Side-chain swaps in a minibinder against an Actinomycetes ATP-binding protein

The target is an ATP-binding protein from Actinomycetes.

Target sequence: MVRREAAARVEQELSLGRHRPSLSEVRRWARVQLAAEPPECVDDVLLVVNELVSNAYRYTADPSRLRLASTRDGIRVEVVHDARTRQVARHSTASPRKGGGLMLVARLADRWGVDRRHGGTTVWADIPRAS

Starting minibinder: MSVLLVRMKDGRVEIEIRNEKGKVLYRIEGDAKELDDVLYAQYREIMESESEEDFKRRLRELARKLEEKAKSSGSSIKVSSVGEVEEEEEEEEE

A model of the two together, with the target as the first chain:
């Protein structure tokens, strides 16, 4: 028997491929997907989305997808990069040290990581709904 | 080495590097203030990897740099190696 998990409220995906929406457009899309979530959680998720998507735009010419999944414990944010086709894009560094963005993810997420077990690269973060 | 996992709680960080089967090969624990610059710098290199082999090499470099940091920090950073010995012995064939 397959156990029914009622964890995922909404699993939504936004293409970040050839036509790259602005970060404002990405945040607006994410806010719609999170309309039923607590405002503090929404704020945290939007900050993480902004950072992970901005990193994707910086490090790949063709990032694939942003995915949001609601679980019992919080919100999983994933940016999935298919096949390695990108050039190194260090020329986009407006600031010498970019520690603030990843440190922000580290402060807001219980866990985050990079997973390359499936041929592409997934950068993910779990944002707790409480605390 | 296919997975980097980072947990953050109360100013402490736990970093795990795992193989493709999910087995933990390295575990590093310490204060975030002592590990953030290494972690952030190597994260950029890891995200710029061009192949699975390049990704593995960059994760090994992360582990090496964290070990160096642990030596310079005394006992405030703990590093454990698990399972890497078996895979390293097999990889010496070339």
């Amino acid at each position: 028997m397959v156990r029914r998990e009622a964890a995922a409220r909404v699993e939504q995906e936004l293409s970040l491929g050839r036509h790259r929406p602005s970060l404002s457009e990405v945040r607006r899309w994410a806010r719609v997907q999170l309309a039923a979530e607590p405002p503090e959680c929404v704020d945290d998720v939007l900050l993480v989305v902004n950072e992970l998507v901005s990193n994707a735009y910086r490090y790949t010419a063709d990032p694939s997808r942003l995915r949001l999944a609601s679980t019992r414990d919080g919100i999983r944010v994933e940016v999935v990069h298919d096949a390695r086709t990108r050039q190194v894009a260090r020329h986009s560094t407006a600031s010498p040290r970019k520690g603030g963005g990843l440190m922000l993810v580290a402060r807001l997420a219980d866990r985050w990581g990079v997973d390359r077990r499936h041929g592409g690269t997934t950068v993910w973060a779990d944002i707790p709904r409480a605390s | 080495m296919s997975v980097l996992l980072v947990r953050m709680k109360d100013g402490r960080v736990e970093i795990e590097i795992r193989n493709e089967k999910g087995k933990v090969l390295y575990r590093i624990e310490g204060d975030a203030k002592e590990l953030d610059d290494v972690l952030y710098a190597q994260y950029r290199e890891i995200m710029e990897s061009e192949s699975e082999e390049d990704f593995k090499r960059r994760l090994r470099e992360l582990a090496r740099k964290l070990e160096e940091k642990a030596k310079s920090s005394g006992s405030s950073i703990k590093v454990s190696s698990v399972g890497e010995v078996e895979e390293e012995e097999e990889e010496e064939e070339e």

All structures and binding outcomes here are computed, and none has been measured.

The first design swaps Asp36 to Leu in the binder's first helix, and is predicted to bind more tightly than the start. Asp36 only grazes target Met103, and the leucine only grazes target Ala106, so the benefit may come from removing a charge beside nonpolar side chains. This becomes the reference, on which the next design is built.

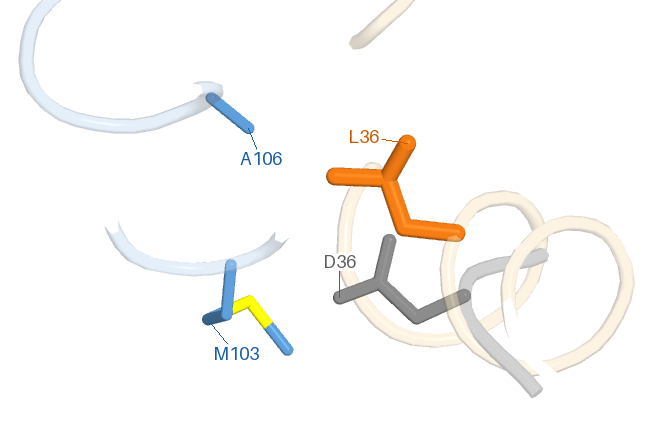
Asp36 to Leu near target Met103 and Ala106, with the old side chain gray, the new one orange and target residues blue. Only one of the repeated predictions is pictured each time, with dashes for its possible hydrogen bonds; the text counts only contacts that most of the models share.

The Met1 to Pro variant gains predicted affinity. Neither residue makes a lasting contact with the target from the binder's N-terminus, so the interface offers no explanation. Pro1 joins Leu36 in the reference.

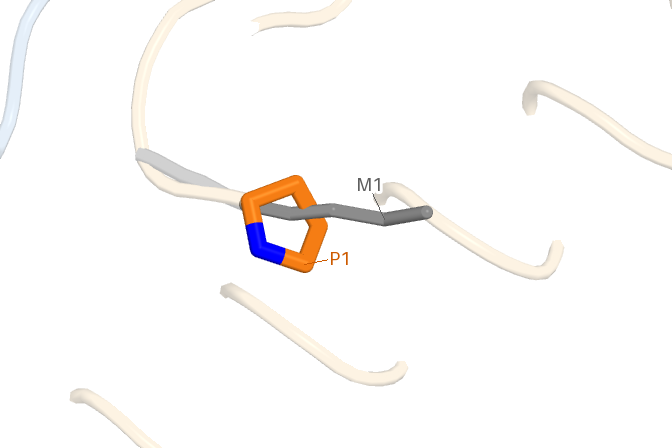
Met1 to Pro, with no target residue close enough to draw.

Swapping Leu4 to Tyr, Glu20 to Ile and Tyr40 to Ile yields a binder expected to grip far less firmly. In the first strand, Tyr4 keeps the backbone hydrogen bond and packing with target Val114, while loop residue 20 loses a glancing contact with target Arg117. In the first helix, Ile40 still lies against target Gly99, Leu102 and Met103, but cannot make the tyrosine's hydrogen bond to the Leu102 backbone. That is a plausible cost, though the three swaps cannot be separated. The reference stands.

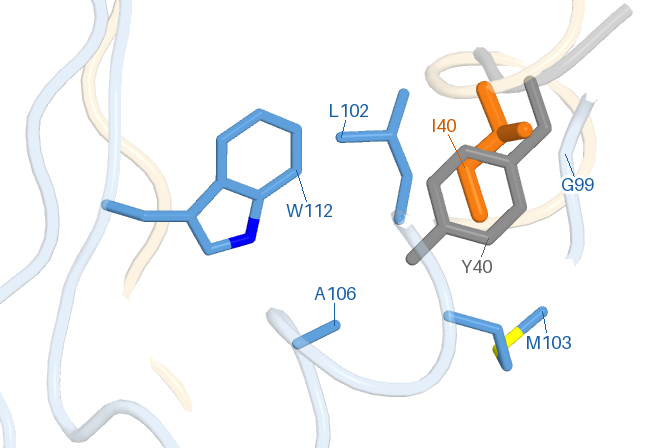
Tyr40 to Ile among target Gly99, Leu102, Met103, Ala106 and Trp112.

Modelled binding after Val82 to Ala is about the same. This loop position has no stable target contact with either side chain, and the swap is not kept.

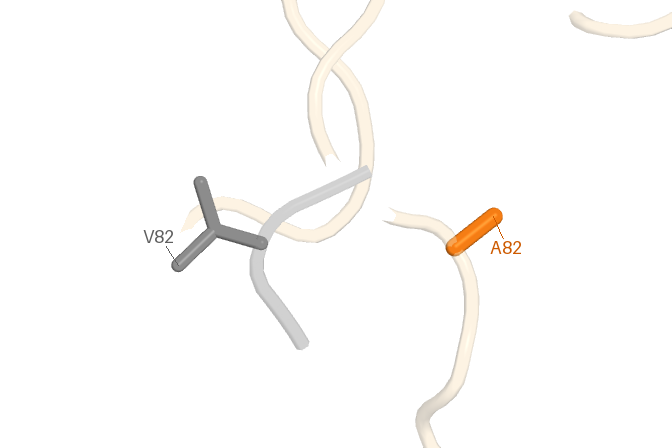
Val82 to Ala, with the old binder laid onto the new pose and no target residue within drawing range.

Together, Leu4 to Tyr, Arg44 to Lys and Phe55 to Lys appear to compromise predicted binding severely. The variant cannot be placed reliably on the target, so we have only the old contacts: Leu4 against target Val114, Arg44 against target Tyr59, and Phe55, from the second helix, against target Val114 and Arg116. A lysine at 55 may bring charge into a nonpolar contact. Tyr4 is also suspect, having now appeared in two large losses, but it is never tried alone. All three are dropped.

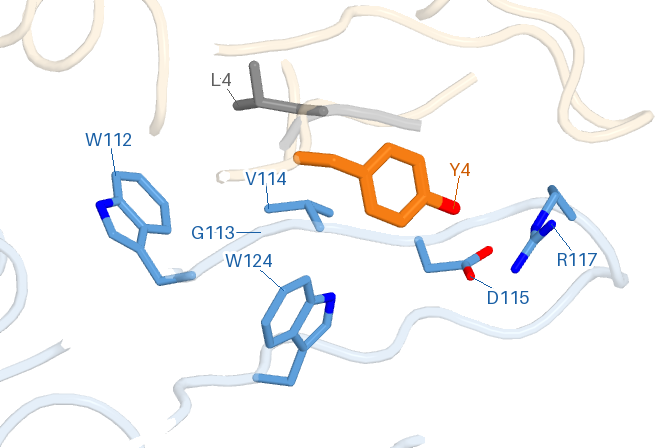
Leu4 to Tyr, with the variant laid onto the earlier design's pose, near target Trp112, Val114 and Trp124.

With Met8 to Thr, Tyr40 to Glu and Glu52 to Met, the binder is predicted to hold the target more tightly. In the first strand, Thr8 keeps the packing on target Ala106 and the backbone pairing with target Asp110, and adds a hydrogen bond to the Ala106 backbone. Glu40 gives up target Met103 but hydrogen bonds to the backbone of target Gly100 as well as Leu102, and a carboxylate is a natural partner for the amides of a glycine-rich loop. In the second helix, Met52 rests against target Arg116, which Glu52 only brushed. Any of these could contribute, and all three enter the reference.

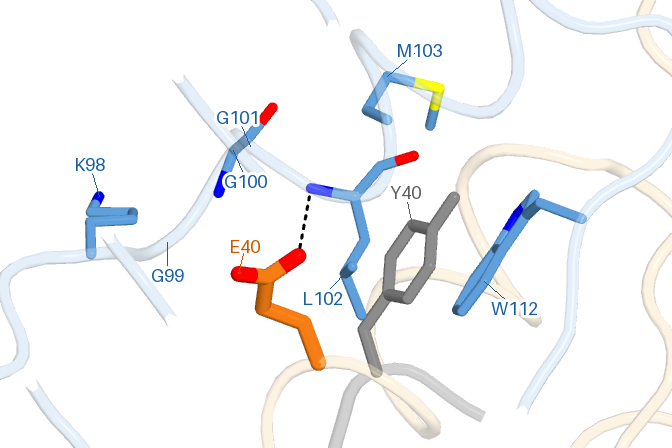
Tyr40 to Glu beside target Lys98 through Met103 and Trp112.

The Leu4 to Phe variant keeps roughly the same computed affinity. The ring preserves the contacts with target Val114 and reaches target Trp112, while binder Tyr43 comes off Val114, perhaps an even trade. An aromatic ring can apparently fit here, but Leu4 stays.

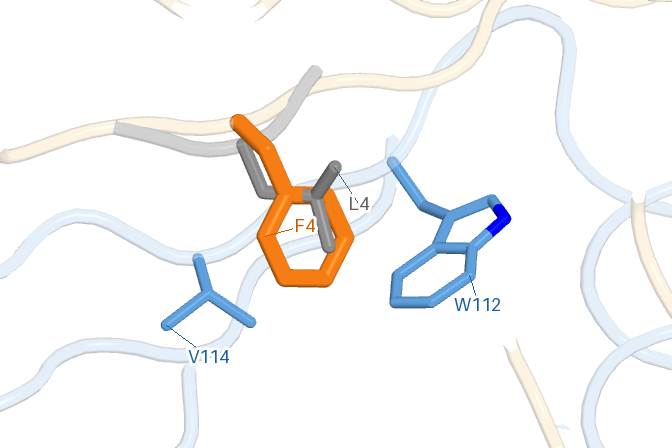
Leu4 to Phe beside target Trp112 and Val114.

Combining Glu40 to Lys, Arg44 to Leu and Glu48 to Asp, all in the first helix, yields a far weaker predicted grip. Lys40 still touches target Gly99 and Leu102 but loses the hydrogen bonds to the target backbone. Leu44 keeps target Tyr59 and loses the hydrogen bond to target Ser92. Asp48 exchanges a faint contact with Tyr59 for a salt bridge to target Arg90, which does not rescue the design. I suspect the charge reversal at 40, since lysine cannot accept hydrogen bonds from amides, but this design does not isolate it. None is kept.

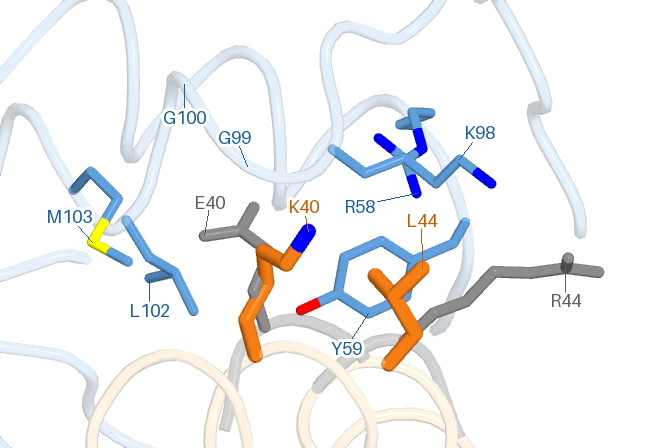
Glu40 to Lys and Arg44 to Leu, with target Arg58, Tyr59, Gly99, Gly100 and Leu102.

Predicted binding after Ser49 to Tyr, in the loop between the helices, is weaker. The serine hardly reaches target Arg116, whereas the tyrosine packs against it and hydrogen bonds to both it and target Thr121. Meanwhile binder Tyr43 and Phe55 both leave target Val114, and binder Ser2 leaves target Arg117. The new contacts may come at the expense of more useful packing, and Ser49 stays.

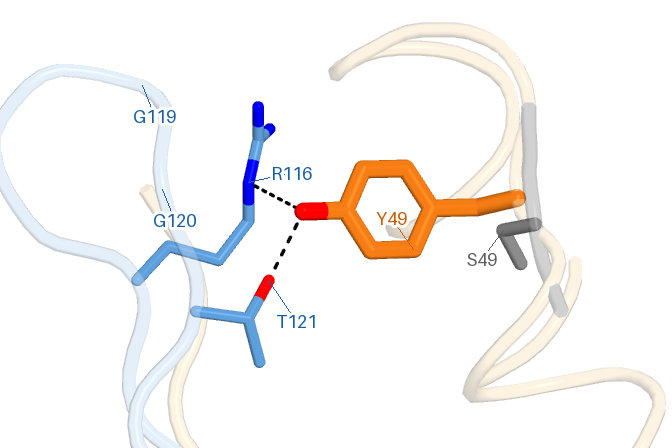
Ser49 to Tyr near target Arg116, Gly119, Gly120 and Thr121.

In the calculations, Asn19 to Glu appears neutral. This loop asparagine only skims target Arg117, and the glutamate finds no steady partner despite its complementary charge. The reference is unchanged.

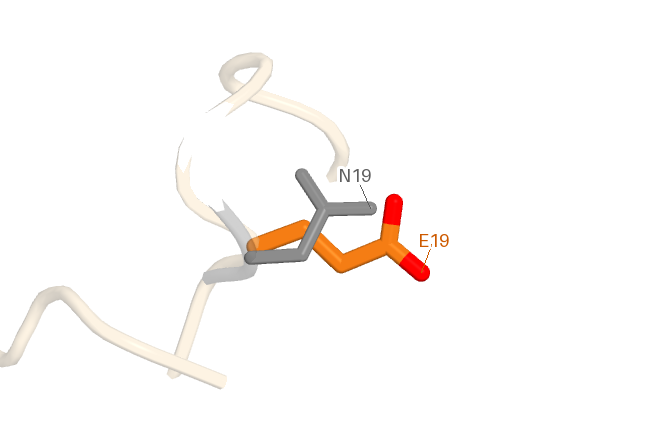
Asn19 to Glu, with no target residue near enough to show.

With Ser2 to Pro, Val3 to Ser and Glu20 to Met, the design is expected to bind much like the reference. All three positions stop packing against target Arg117, but Pro2 keeps the backbone hydrogen bond to target Arg116, and Ser3 meets target Asp115. Packing on Arg117 therefore looks dispensable, although new hydrogen bonds from the backbone of binder Ser49 and Glu50 to Arg116 may compensate. The swaps are set aside.

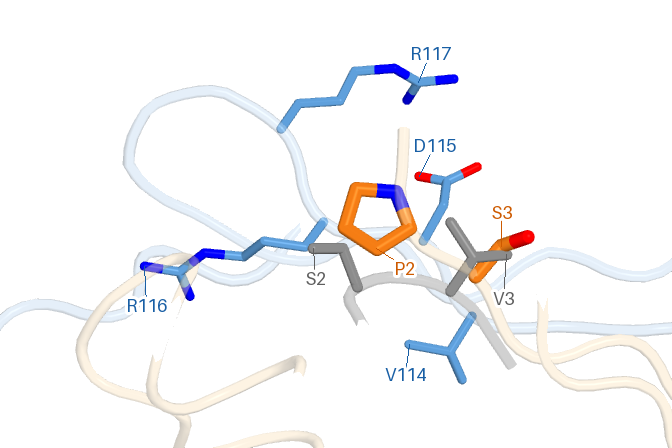
Ser2 to Pro and Val3 to Ser alongside target Val114 through Arg117.

The variant carrying Ser2 to Ala, Arg44 to Met and Phe55 to Tyr roughly keeps its predicted affinity. Ala2 makes the same contacts as the serine. Met44 loses the bond to target Ser92 but lies along target Asn55, Arg58 and Tyr59, while Tyr55 holds target Arg116 and lets go of Val114. Gains and losses may cancel, and nothing is carried forward.

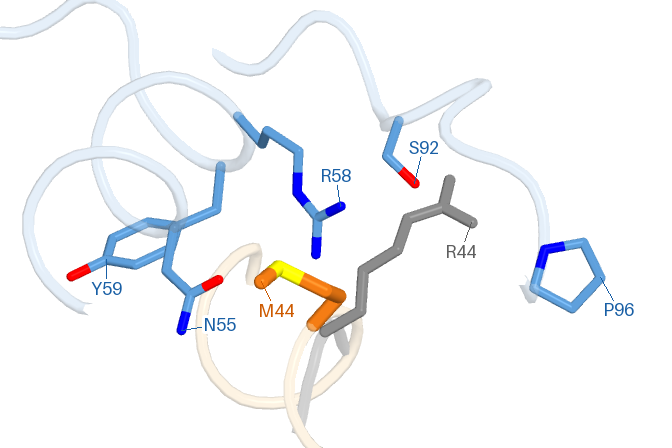
Arg44 to Met among target Asn55, Arg58, Tyr59, Ser92 and Pro96.

Glu48 to Asn yields a binder modelled to grip about as firmly as the reference. The glutamate just reaches target Tyr59, and the asparagine only brushes it and target Ala89, so this charge seems to matter little. Glu48 remains.

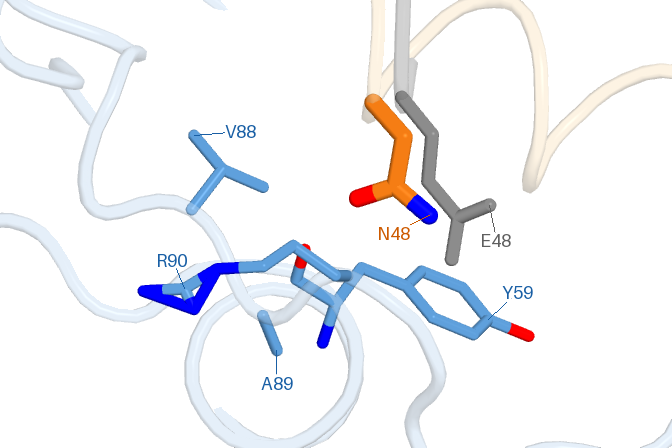
Glu48 to Asn near target Tyr59, Val88, Ala89 and Arg90.

Computed binding after Arg7 to Glu is essentially the same. Both side chains lie against target Arg111 from the binder's first strand. One might expect opposite charges to help, but no salt bridge appears, and Arg7 is retained.

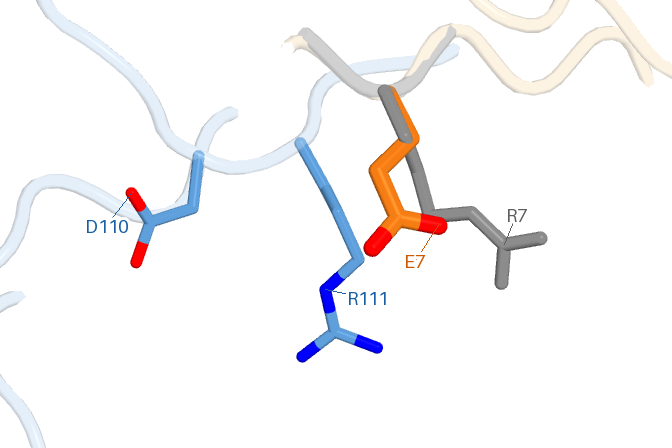
Arg7 to Glu beside target Asp110 and Arg111.

Val3 to Trp appears neutral for predicted binding. Where the valine leans on target Arg117, the tryptophan packs against target Arg116 and hydrogen bonds to the target backbone there and at Val114. Binder Ser2 loses its own backbone bond to Arg116 and turns to target Asp115 and Trp124. The strand's end seems to rearrange without net benefit, so Val3 stays.

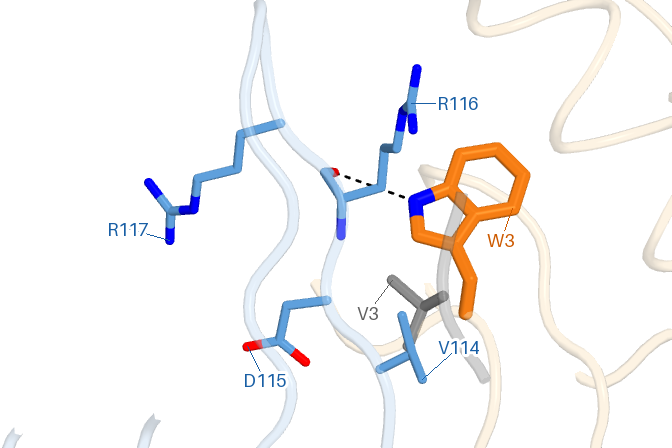
Val3 to Trp alongside target Val114 through Arg117.

With Glu48 to Met, the binder is predicted to bind about as tightly as the reference. Methionine turns a marginal contact with target Tyr59 into real packing, perhaps too near the rim to matter, and is not adopted.

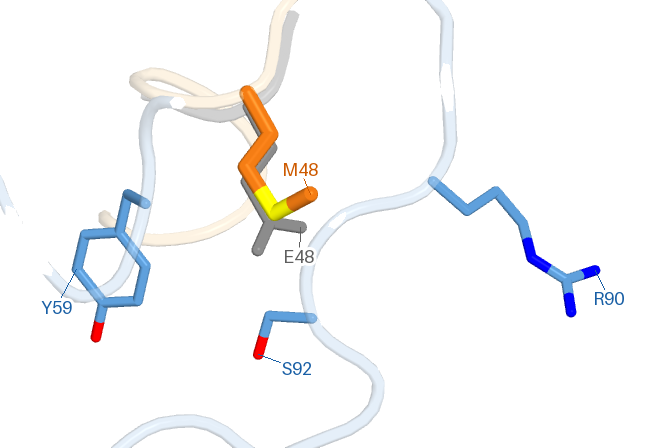
Glu48 to Met near target Tyr59, Arg90 and Ser92.

The best design overall carries Met1 to Pro, Met8 to Thr, Asp36 to Leu, Tyr40 to Glu and Glu52 to Met. Its interface is modelled with confidence, and it is predicted to bind far better than the start.

Final sequence: PSVLLVRTKDGRVEIEIRNEKGKVLYRIEGDAKELLDVLEAQYREIMESESMEDFKRRLRELARKLEEKAKSSGSSIKVSSVGEVEEEEEEEEE

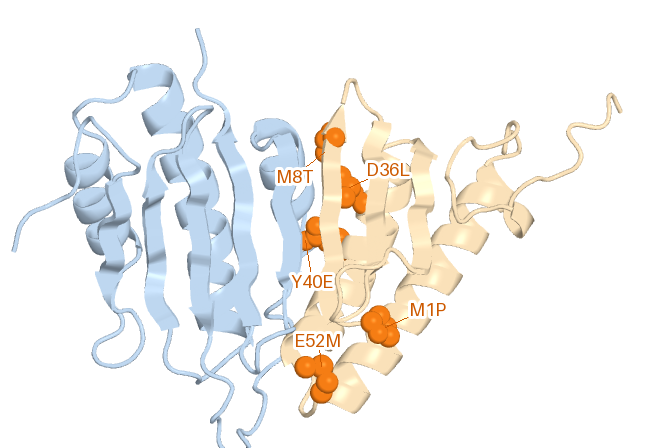
The whole final complex, with the target pale blue, the binder pale orange and side chains that differ from the start as orange spheres.

For this target, the predictions favor a binder strand whose positions 2, 4, 6 and 8 pair through the backbone with target Arg116, Val114, Trp112 and Asp110. Side chains at 2, 3 and 7 are forgiving, and position 4 takes Leu or Phe. Beside the strand, binder Leu39, Tyr43, Met47 and Phe55 cover a largely nonpolar surface formed by target Tyr59, Leu102, Trp112, Val114 and Val123, though of these binder positions only 55 is varied. Leucine is favored over aspartate at 36. Position 40 seems to need a side chain that hydrogen bonds to the target backbone around Gly100 and Leu102, with Glu doing best in the company of Thr8 and Met52. Position 44 accepts a long Arg or Met against target Tyr59, and 55 accepts Phe or Tyr.

The predictions argue against Tyr at 49 and, less certainly because they come in combinations, against Ile or Lys at 40, Lys at 55 and Tyr at 4. Extra contacts at the rim, as from position 48, bring no predicted gain, so the backbone hydrogen bonds and central packing are the features to preserve.